Biochemist: A serine with a histidine close by marks the site on our target, a phospholipase/carboxylesterase/thioesterase domain-containing protein from Cyanobacteriota.

The target sequence is: MSLRALSAGDSTADHLLILLHGWGANAQDVAGIAPYMQLDKYQMLFPDAPHAHKIANGMGAPNGRMWYALPDIFDFDQPFTHQADLQQSRQLLLDWITALPEKTGIPLGKTILGGFSQGGAMTLDIGMGLPVAGMMILSGYSHGPLVTPINPRPILLVHGRQDPVVPITQAHQNKAELGHLSVDVDYHEFNMGHEINLQVLEMAKNFCEKLCKN

The starting minibinder, 68 residues long, is: MIKIYMRKVGPNRWEVTIKRNGKKKTKYIEAKDREEIKKKALVALFMFFGDRAFIGLQEPIEEYFEEE

In silico complex, binder last:
Amino acid sequence: MSLRALSAGDSTADHLLILLHGWGANAQDVAGIAPYMQLDKYQMLFPDAPHAHKIANGMGAPNGRMWYALPDIFDFDQPFTHQADLQQSRQLLLDWITALPEKTGIPLGKTILGGFSQGGAMTLDIGMGLPVAGMMILSGYSHGPLVTPINPRPILLVHGRQDPVVPITQAHQNKAELGHLSVDVDYHEFNMGHEINLQVLEMAKNFCEKLCKN
Amino acid sequence: MIKIYMRKVGPNRWEVTIKRNGKKKTKYIEAKDREEIKKKALVALFMFFGDRAFIGLQEPIEEYFEEE
């Protein structure tokens, strides 16, 4: 089984950006980054999560996807228990990402893995063990203690101080834990809610451009 | 365009109506003031429509308070 994905940007570019969407959204949602970022050196890929979002019916989101189901009461300070749908999403993402160098001609060392919200948590979950050029965590959280990265890689963390969905304390915890793991953390917080706005887009663009200069 | 109507219907009790693309959903939410109901209404929006990344840029939100 393989993930479906939308693509944007120049198909001849020698760098790759992958952006993972949030809970109940889809690839098309995060593909909205493409018109705001003029990244001449990047092809962009936006995979759909493998699980249908069954609760979003009736509100006009028929193609809602999720990496895993959220409980009715979600406590970010509690460790995630082992969930079958999370394990399936991990394996599908890992298989899909590790197949990309053959399919695209772009090595993982020229690939940035990023995500928004639940997609940010998936990025932290699987990205520390991948030889990617860098990671972008936009309004994200973690599934538990972060694993030691296989290589030090720059990580962009961006979060809203007034985020009512993912509290800013999640970003502070991730920053502190990544610092203890000797990760180069490019950290930004803004007076905003749960969103990607123009400030976040500028940080994301600068991060991607910095990583393709070499 | 997303429209969120936050009508106070009792002490700490709000009727929140969210309208998007010709559809609407109404939910009763406990909140002590406008700041708290704004936050809870936004969470309710994401629970109904999914966790949309570019909401402020691509789908502006208009908020309405009705207290009297």
């Amino acid at each position: 089984m393989s993930l479906r994905a939308l693509s944007a940007g120049d198909s001849t570019a020698d760098h790759l950006l992958i952006l993972l969407h949030g809970w109940g959204a889809n690839a098309q949602d995060v593909a909205g980054i493409a018109p705001y970022m003029q990244l001449d050196k990047y092809q962009m890929l936006f995979p759909d999560a493998p699980h249908a979002h069954k609760i979003a019916n009736g509100m006009g989101a028929p193609n809602g996807r999720m990496w895993y189901a959220l409980p009715d009461i979600f406590d970010f300070d509690q460790p995630f228990t082992h969930q079958a749908d999370l394990q399936q999403s991990r394996q599908l993402l890992l298989d899909w990402i590790t197949a990309l160098p053959e399919k695209t001609g772009i090595p993982l060392g020229k690939t940035i893995l990023g995500g928004f919200s639940q997609g940010g948590a998936m990025t932290l979950d699987i990205g520390m063990g991948l030889p990617v050029a860098g990671m972008m965590i936009l309004s994200g959280y973690s599934h538990g203690p972060l694993v030691t990265p296989i290589n030090p890689r720059p990580i962009l963390l961006v979060h809203g101080r007034q985020d009512p969905v993912v509290p800013i304390t999640q970003a502070h915890q991730n920053k502190a834990e990544l610092g203890h793991l000797s990760v180069d953390v490019d950290y930004h917080e803004f007076n905003m809610g749960h969103e990607i706005n123009l400030q976040v887009l500028e940080m994301a663009k600068n991060f991607c451009e910095k990583l393709c200069k070499n | 365009m997303i429209k969120i109507y936050m009508r106070k219907v009792g002490p700490n009790r709000w009727e929140v109506t969210i309208k998007r693309n010709g559809k609407k959903k109404t939910k009763y939410i406990e909140a002590k003031d406008r700041e708290e109901i704004k936050k809870k209404a936004l969470v309710a929006l994401f629970m109904f429509f999914g966790d949309r990344a570019f909401i402020g840029l691509q789908e502006p939100i208009e908020e309405y308070f009705e207290e009297e």

Structural biologist: That pair is the target's Ser117 and His194. All structures and binding effects here are computed estimates, untested by experiment.

Biochemist: With the start as the running best, is the binder mutant Asp51Glu better, worse or the same?

Structural biologist: Worse, by prediction. Binder Asp51, in helix 2, hydrogen-bonds to target Ser117 and His194 and pairs backbone to backbone with Trp23. The mutant has no reliable pose. Glutamate keeps the charge, so its extra methylene may push the carboxylate out of position.

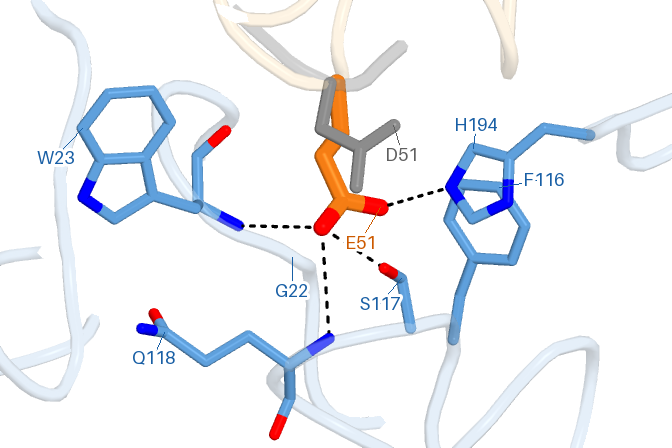
Asp51Glu near target Trp23, Ser117 and His194, with the old side chain gray, the new one orange and target residues blue. Dashes in these pictures mark polar contacts in a single prediction; a bond that most other predictions lack is treated as absent in the text.

Biochemist: Is Arg20Ile+Gly50Gln neutral for binding?

Structural biologist: No, it's predicted to be very detrimental. Binder Arg20, in strand 2, only grazes target Met59 and Gly60, and loop residue Gly50 brushes target Trp23, Gly24 and Ala25. The mutant can't be placed confidently. Glutamine might crowd that loop, but either replacement could be responsible.

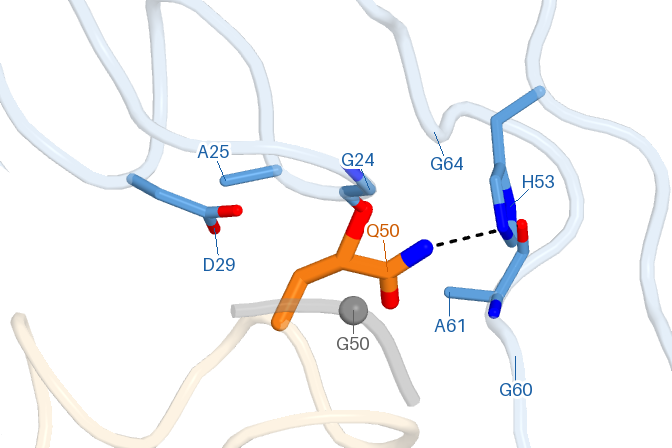
Gly50Gln near target Gly24, Ala25 and Asp29.

Biochemist: What does Ala53Ile do to affinity?

Structural biologist: It reduces predicted affinity. Binder Ala53, in helix 2, rests against target Phe116 and Ile196, its backbone hydrogen-bonding to Asp29 and Ile196. No dependable pose emerges with isoleucine, whose branched side chain may be too bulky there.

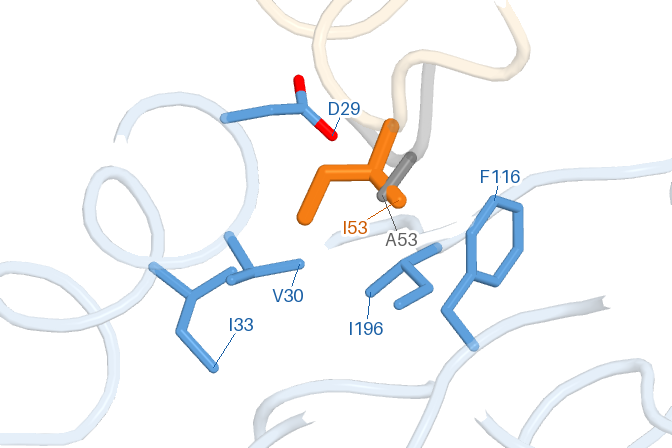
Ala53Ile near target Asp29, Phe116 and Ile196.

Biochemist: How does Phe54Gly compare with the running best?

Structural biologist: It's predicted to be worse. Binder Phe54, in helix 2, covers a largely nonpolar target patch including Val30, Ile33, Ile196 and Leu201. Glycine removes the ring and may loosen the helix, either of which could explain the mutant's uncertain placement.

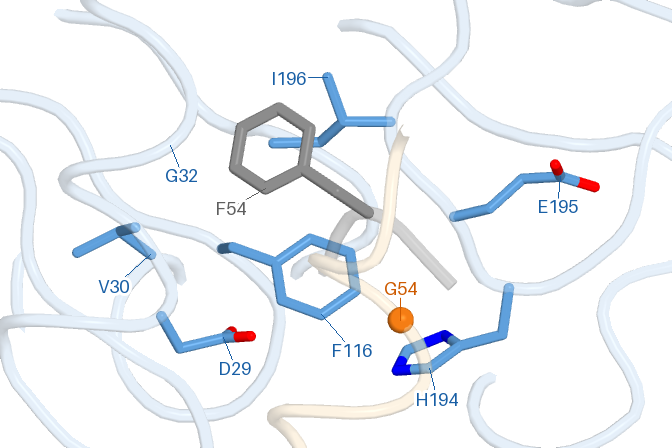
Phe54Gly, laid onto the earlier design's pose, near target Asp29, Val30 and Ile196.

Biochemist: Is Met47Lys+Ala53Asp a neutral change?

Structural biologist: No, the modelled loss is large. Binder Met47, in helix 1, lies against target Trp23, and binder Ala53 against target Phe116 and Ile196. The mutant has no trustworthy pose. Burying charges beside those nonpolar groups is probably costly, though the two effects can't be separated.

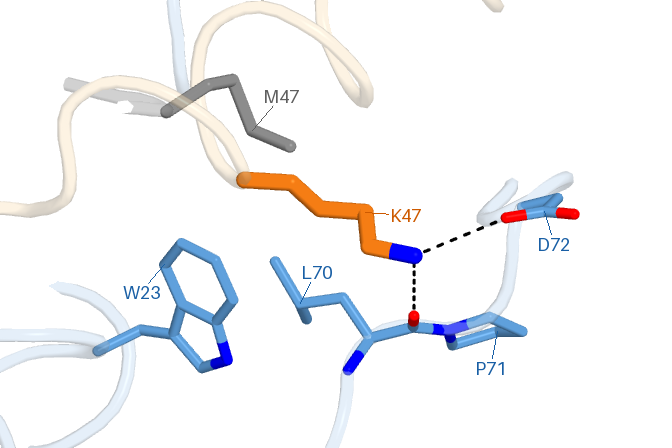
Met47Lys near target Trp23, Leu70 and Asp72.

Biochemist: What happens to affinity with Asp51Gln?

Structural biologist: It's predicted to fall sharply. Aspartate's hydrogen bonds to target Ser117 and His194 give way to an unresolved pose. Glutamine is as long as glutamate but uncharged, so its larger penalty suggests that charge matters alongside reach.

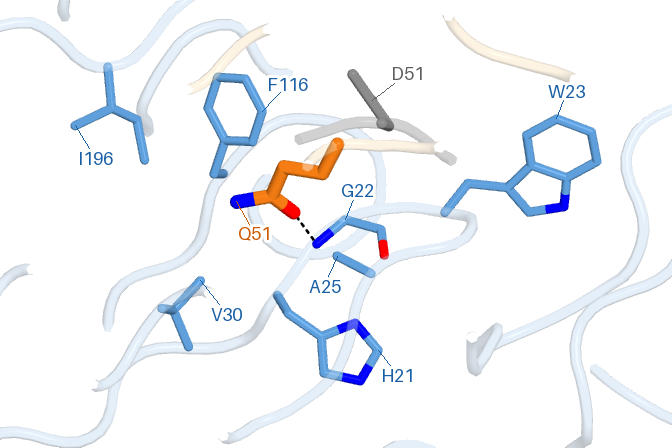
Asp51Gln near target Gly22, Trp23 and Phe116.

Biochemist: Is Gln58Gly better, worse or the same?

Structural biologist: Better in the predictions, so it becomes the running best. Binder Gln58, in a loop, skims target Gly32 and Tyr36, while glycine makes no lasting contact. The pose shifts: binder Phe46 gains target Trp23 and Leu70 but leaves His194, and binder Asp51 adds a hydrogen bond to the target's Trp23 backbone. Binder Lys25 and Phe48 stop packing against target Met59. A more flexible loop may let the binder settle differently.

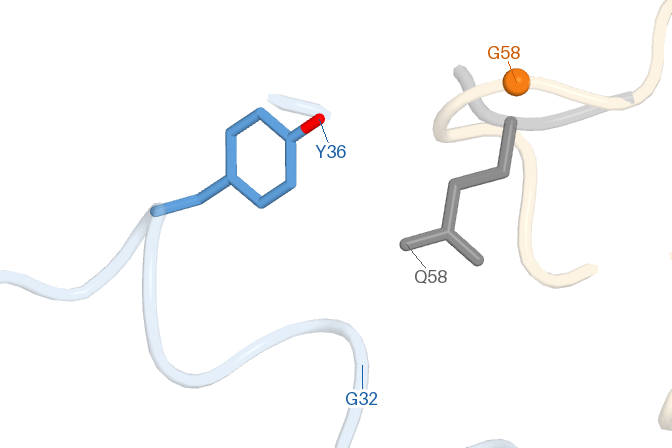
Gln58Gly near target Gly32 and Tyr36.

Biochemist: Is Arg52Ser neutral on that background?

Structural biologist: No, it's predicted to be beneficial, and it carries forward. Binder Arg52, in helix 2, touches target Ala25, forms a salt bridge with Asp29 and hydrogen-bonds to the Pro62 backbone. Serine keeps only the Ala25 contact, but binder Ile55 gains packing against target Val30. Perhaps the smaller residue lets the helix seat better, outweighing the lost salt bridge.

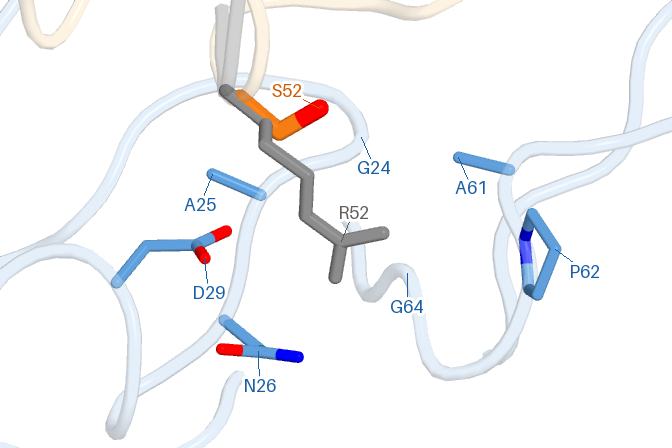
Arg52Ser near target Ala25, Asp29 and Pro62.

Biochemist: What does Lys25Leu+Phe54His do to affinity?

Structural biologist: It greatly reduces modelled affinity. Binder position 25, in strand 3, hardly reaches target Met59 either way. Binder Phe54 now sits against target Phe116 and His194, with a backbone hydrogen bond to Ile196. Histidine keeps that packing but bonds to the His194 backbone instead. The more polar ring is the likelier cause, though it isn't isolated here.

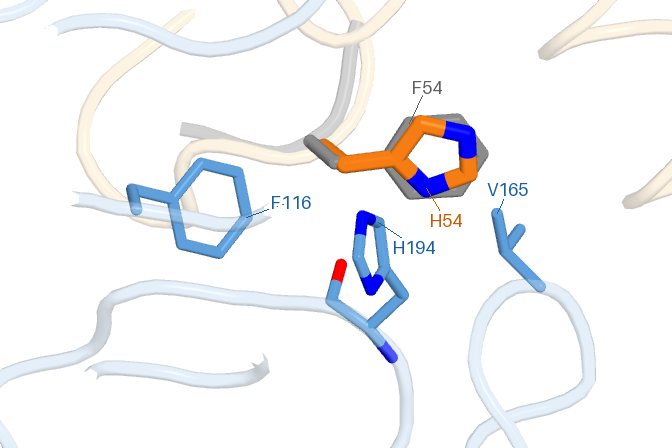
Phe54His near target Phe116, Val165 and His194.

Biochemist: Is Asp51Asn better than the running best, worse or the same?

Structural biologist: Far worse, as computed. Binder Asp51 now hydrogen-bonds to target Ser117, His194 and the Trp23 backbone, whereas asparagine yields no convincing pose. An amide is nearly the size of a carboxylate, so the site probably needs the negative charge or both accepting oxygens.

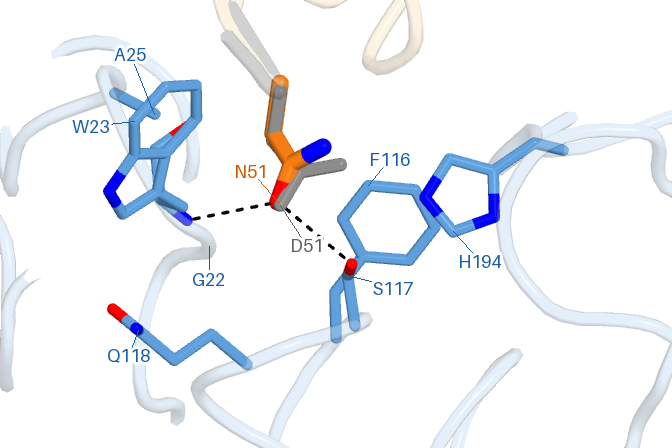
Asp51Asn near target Trp23, Ser117 and His194.

Biochemist: Does Phe46Met+Asp51Tyr leave binding unchanged?

Structural biologist: No, it's expected to be very harmful. Binder Phe46, in helix 1, nestles against target Trp23, Leu70 and Val165, while binder Asp51 engages the serine and histidine. The mutant's placement is uncertain. Tyrosine probably fits that polar pocket poorly, and methionine's own effect is unknown.

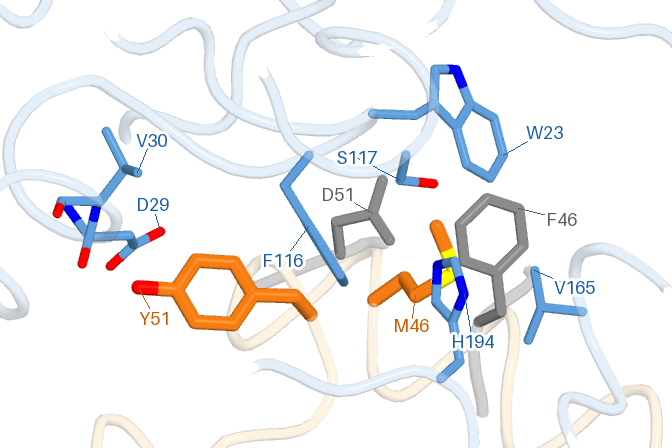
Phe46Met+Asp51Tyr near target Trp23, Ser117, Val165 and His194.

Biochemist: How does Lys23Ile+Leu42Tyr affect affinity?

Structural biologist: It raises predicted affinity, and both replacements join the running best. Binder Lys23, in strand 3, grazes target Pro62, and isoleucine has no persistent contact. In helix 1, binder Tyr42 lies against target Pro164, as leucine does. Aromatic rings pack well on proline and isoleucine suits strands, but the contacts don't reveal which helps.

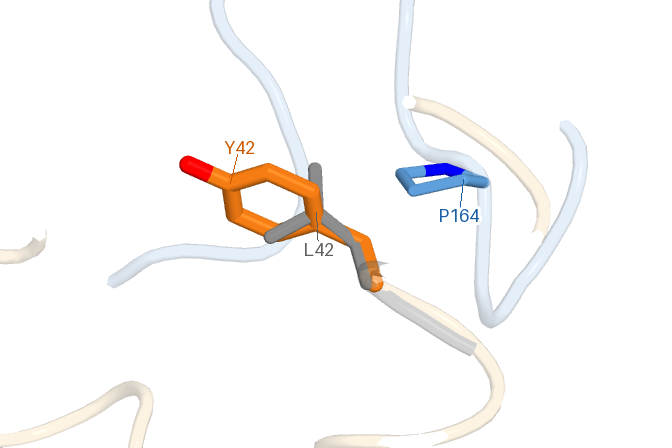
Leu42Tyr beside target Pro164.

Biochemist: Where does Phe54Thr+Ile55Asn stand against the running best?

Structural biologist: It's predicted to be far worse. Binder Thr54 loses the ring's packing on target Phe116 and His194. Next along helix 2, Asn55 keeps target Phe116 but loses isoleucine's contacts with Asp29 and Val30, and takes over the backbone bond to Ile196. Binder Ser52 leaves target Ala25, and binder Leu57 trades target Tyr36 for Ile196. Lost hydrophobic packing plausibly explains the pair's cost.

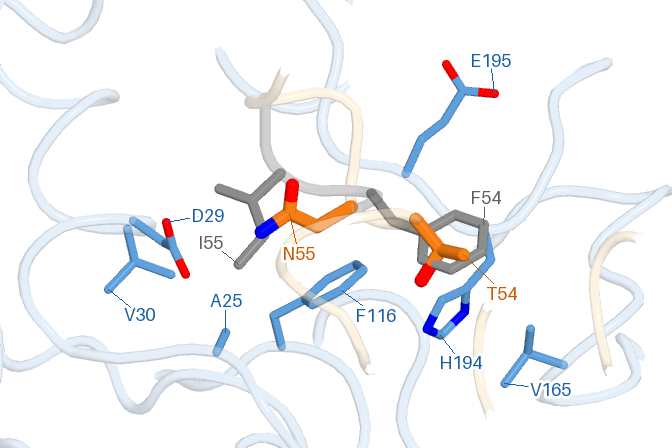
Phe54Thr+Ile55Asn near target Asp29, Val30, Phe116 and His194.

Biochemist: Is Phe49Asp neutral as far as binding goes?

Structural biologist: No, it's strongly detrimental in the model. Binder Phe49, in helix 1, only brushes target Gly24 and Ala61, yet the mutant has no reliable pose. Such light contacts don't explain the loss; the ring may support the binder's own fold.

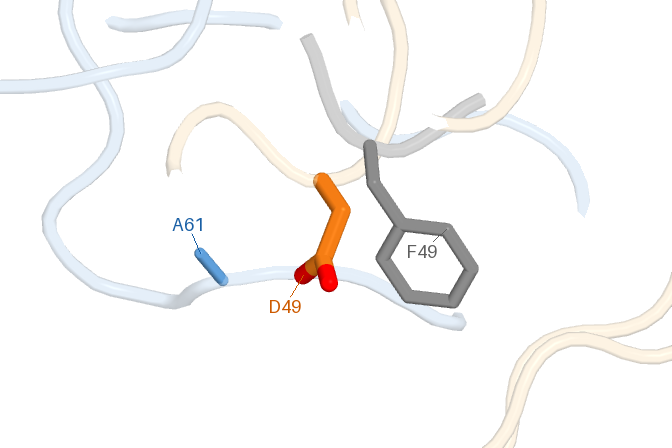
Phe49Asp beside target Ala61.

Biochemist: What does Ile23Val+Phe49Gln do to affinity?

Structural biologist: It lowers computed affinity. Neither residue at binder position 23 holds a target contact, and binder Gln49 skims target Gly24 and Ala61 just as phenylalanine does. A preference for a nonpolar residue at 49 would fit both mutants there, but valine may contribute.

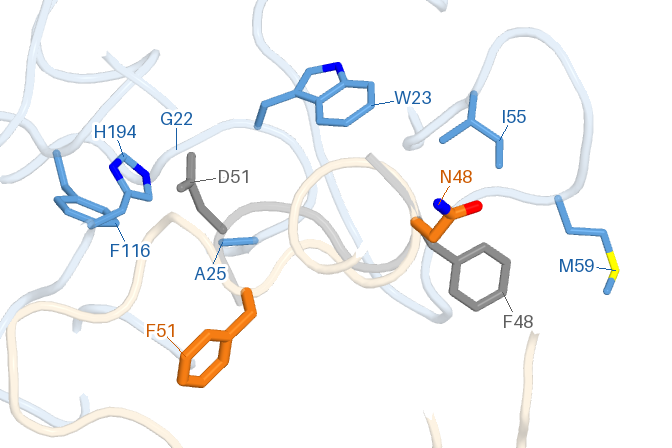
Asp51Phe+Phe48Asn, laid onto the earlier design's pose, near target Trp23, Met59 and His194.

Biochemist: Taking Phe48Asn+Asp51Phe alongside Ile23Val+Phe49Gln, is it better, worse or the same as the running best?

Structural biologist: It's predicted to be far worse. It comes just before Ile23Val+Phe49Gln in the series, on the same running best. Binder Phe48, in helix 1, has no stable target contact, while phenylalanine at 51 cannot make aspartate's side-chain hydrogen bonds to target Ser117 and His194. No dependable pose results. Losing the carboxylate could account for this, though Asn48 may add to it. Neither pair carries forward.

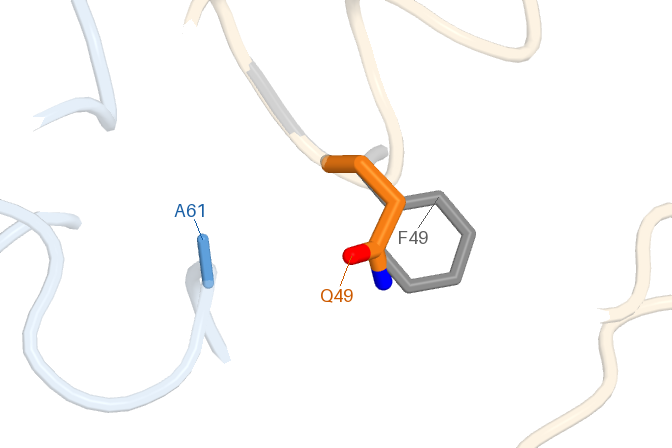
Phe49Gln beside target Ala61.

Biochemist: Is Gly10Ser a neutral change?

Structural biologist: Yes, it's predicted to be about neutral, and the running best keeps glycine. Binder position 10, in strand 1, makes no sustained contact with the target as either residue.

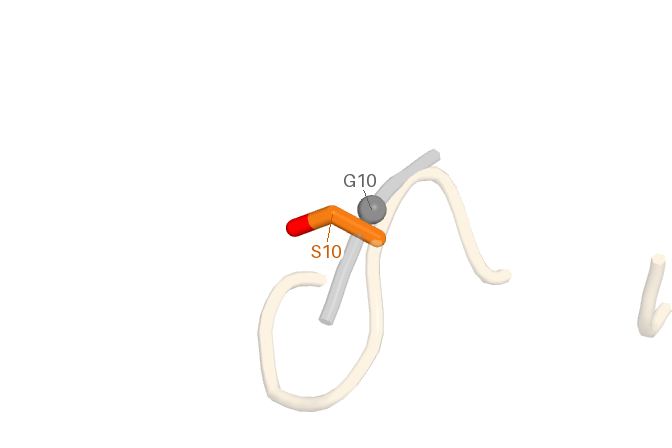
Gly10Ser, with no target residue close enough to be drawn.

Biochemist: What does Asp51Gly do to affinity?

Structural biologist: It reduces predicted affinity severely. Glycine has no side chain to offer target Ser117 and His194, and the mutant can't be placed confidently. Crowding can hardly explain this, which again points to the carboxylate itself.

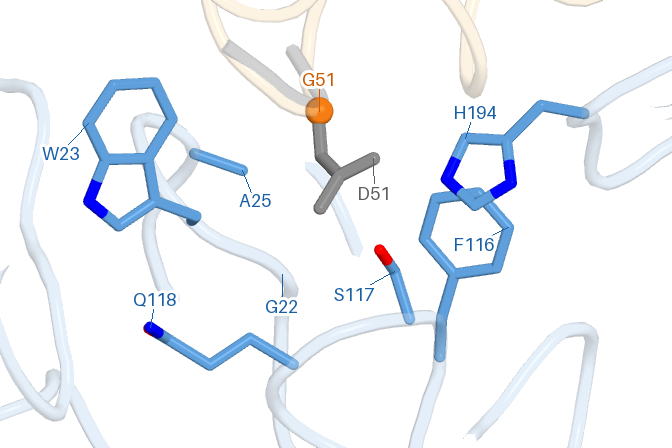
Asp51Gly near target Trp23, Ser117 and His194.

Biochemist: Which design is best overall?

Structural biologist: The one carrying Lys23Ile+Leu42Tyr+Arg52Ser+Gln58Gly. It's predicted to bind far better than the start, with a confidently modelled interface.

Its sequence is: MIKIYMRKVGPNRWEVTIKRNGIKKTKYIEAKDREEIKKKAYVALFMFFGDSAFIGLGEPIEEYFEEE

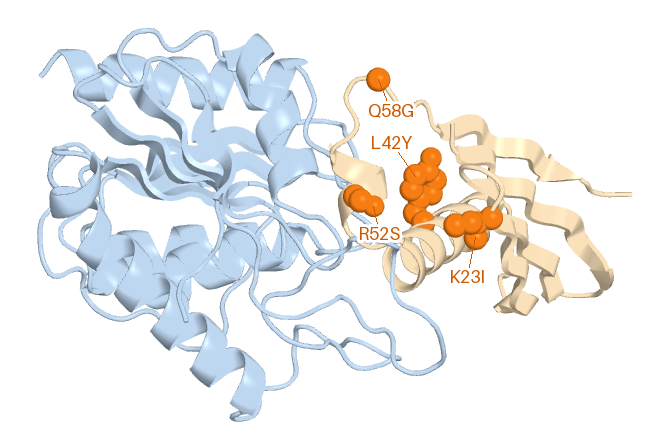
The whole final complex, with the target pale blue, the binder pale orange and side chains that differ from the start as orange spheres.

Biochemist: So what does this target want from a binder?

Structural biologist: Above all, the predictions favor aspartate at binder position 51, a short carboxylate reaching target Ser117 and His194 beside the Trp23 backbone. Around it they favor hydrophobic packing. Binder Phe54 and Ile55 share target Phe116, binder Phe46 and Met47 meet target Trp23, and binder Leu57 lies among target Ile33, Tyr36 and Leu201. Binder Lys39, Tyr42 and Val43 gather on target Pro164, though tyrosine's benefit appears only together with binder Ile23.

Small residues are favored at binder positions 52 and 58, and phenylalanine at 49 despite its slight contact. The predictions argue against lengthening, neutralizing or removing the Asp51 side chain, against extra bulk at 53 in the starting pose, and, mostly from paired replacements, against polar or charged residues at 47, 49, 54 and 55.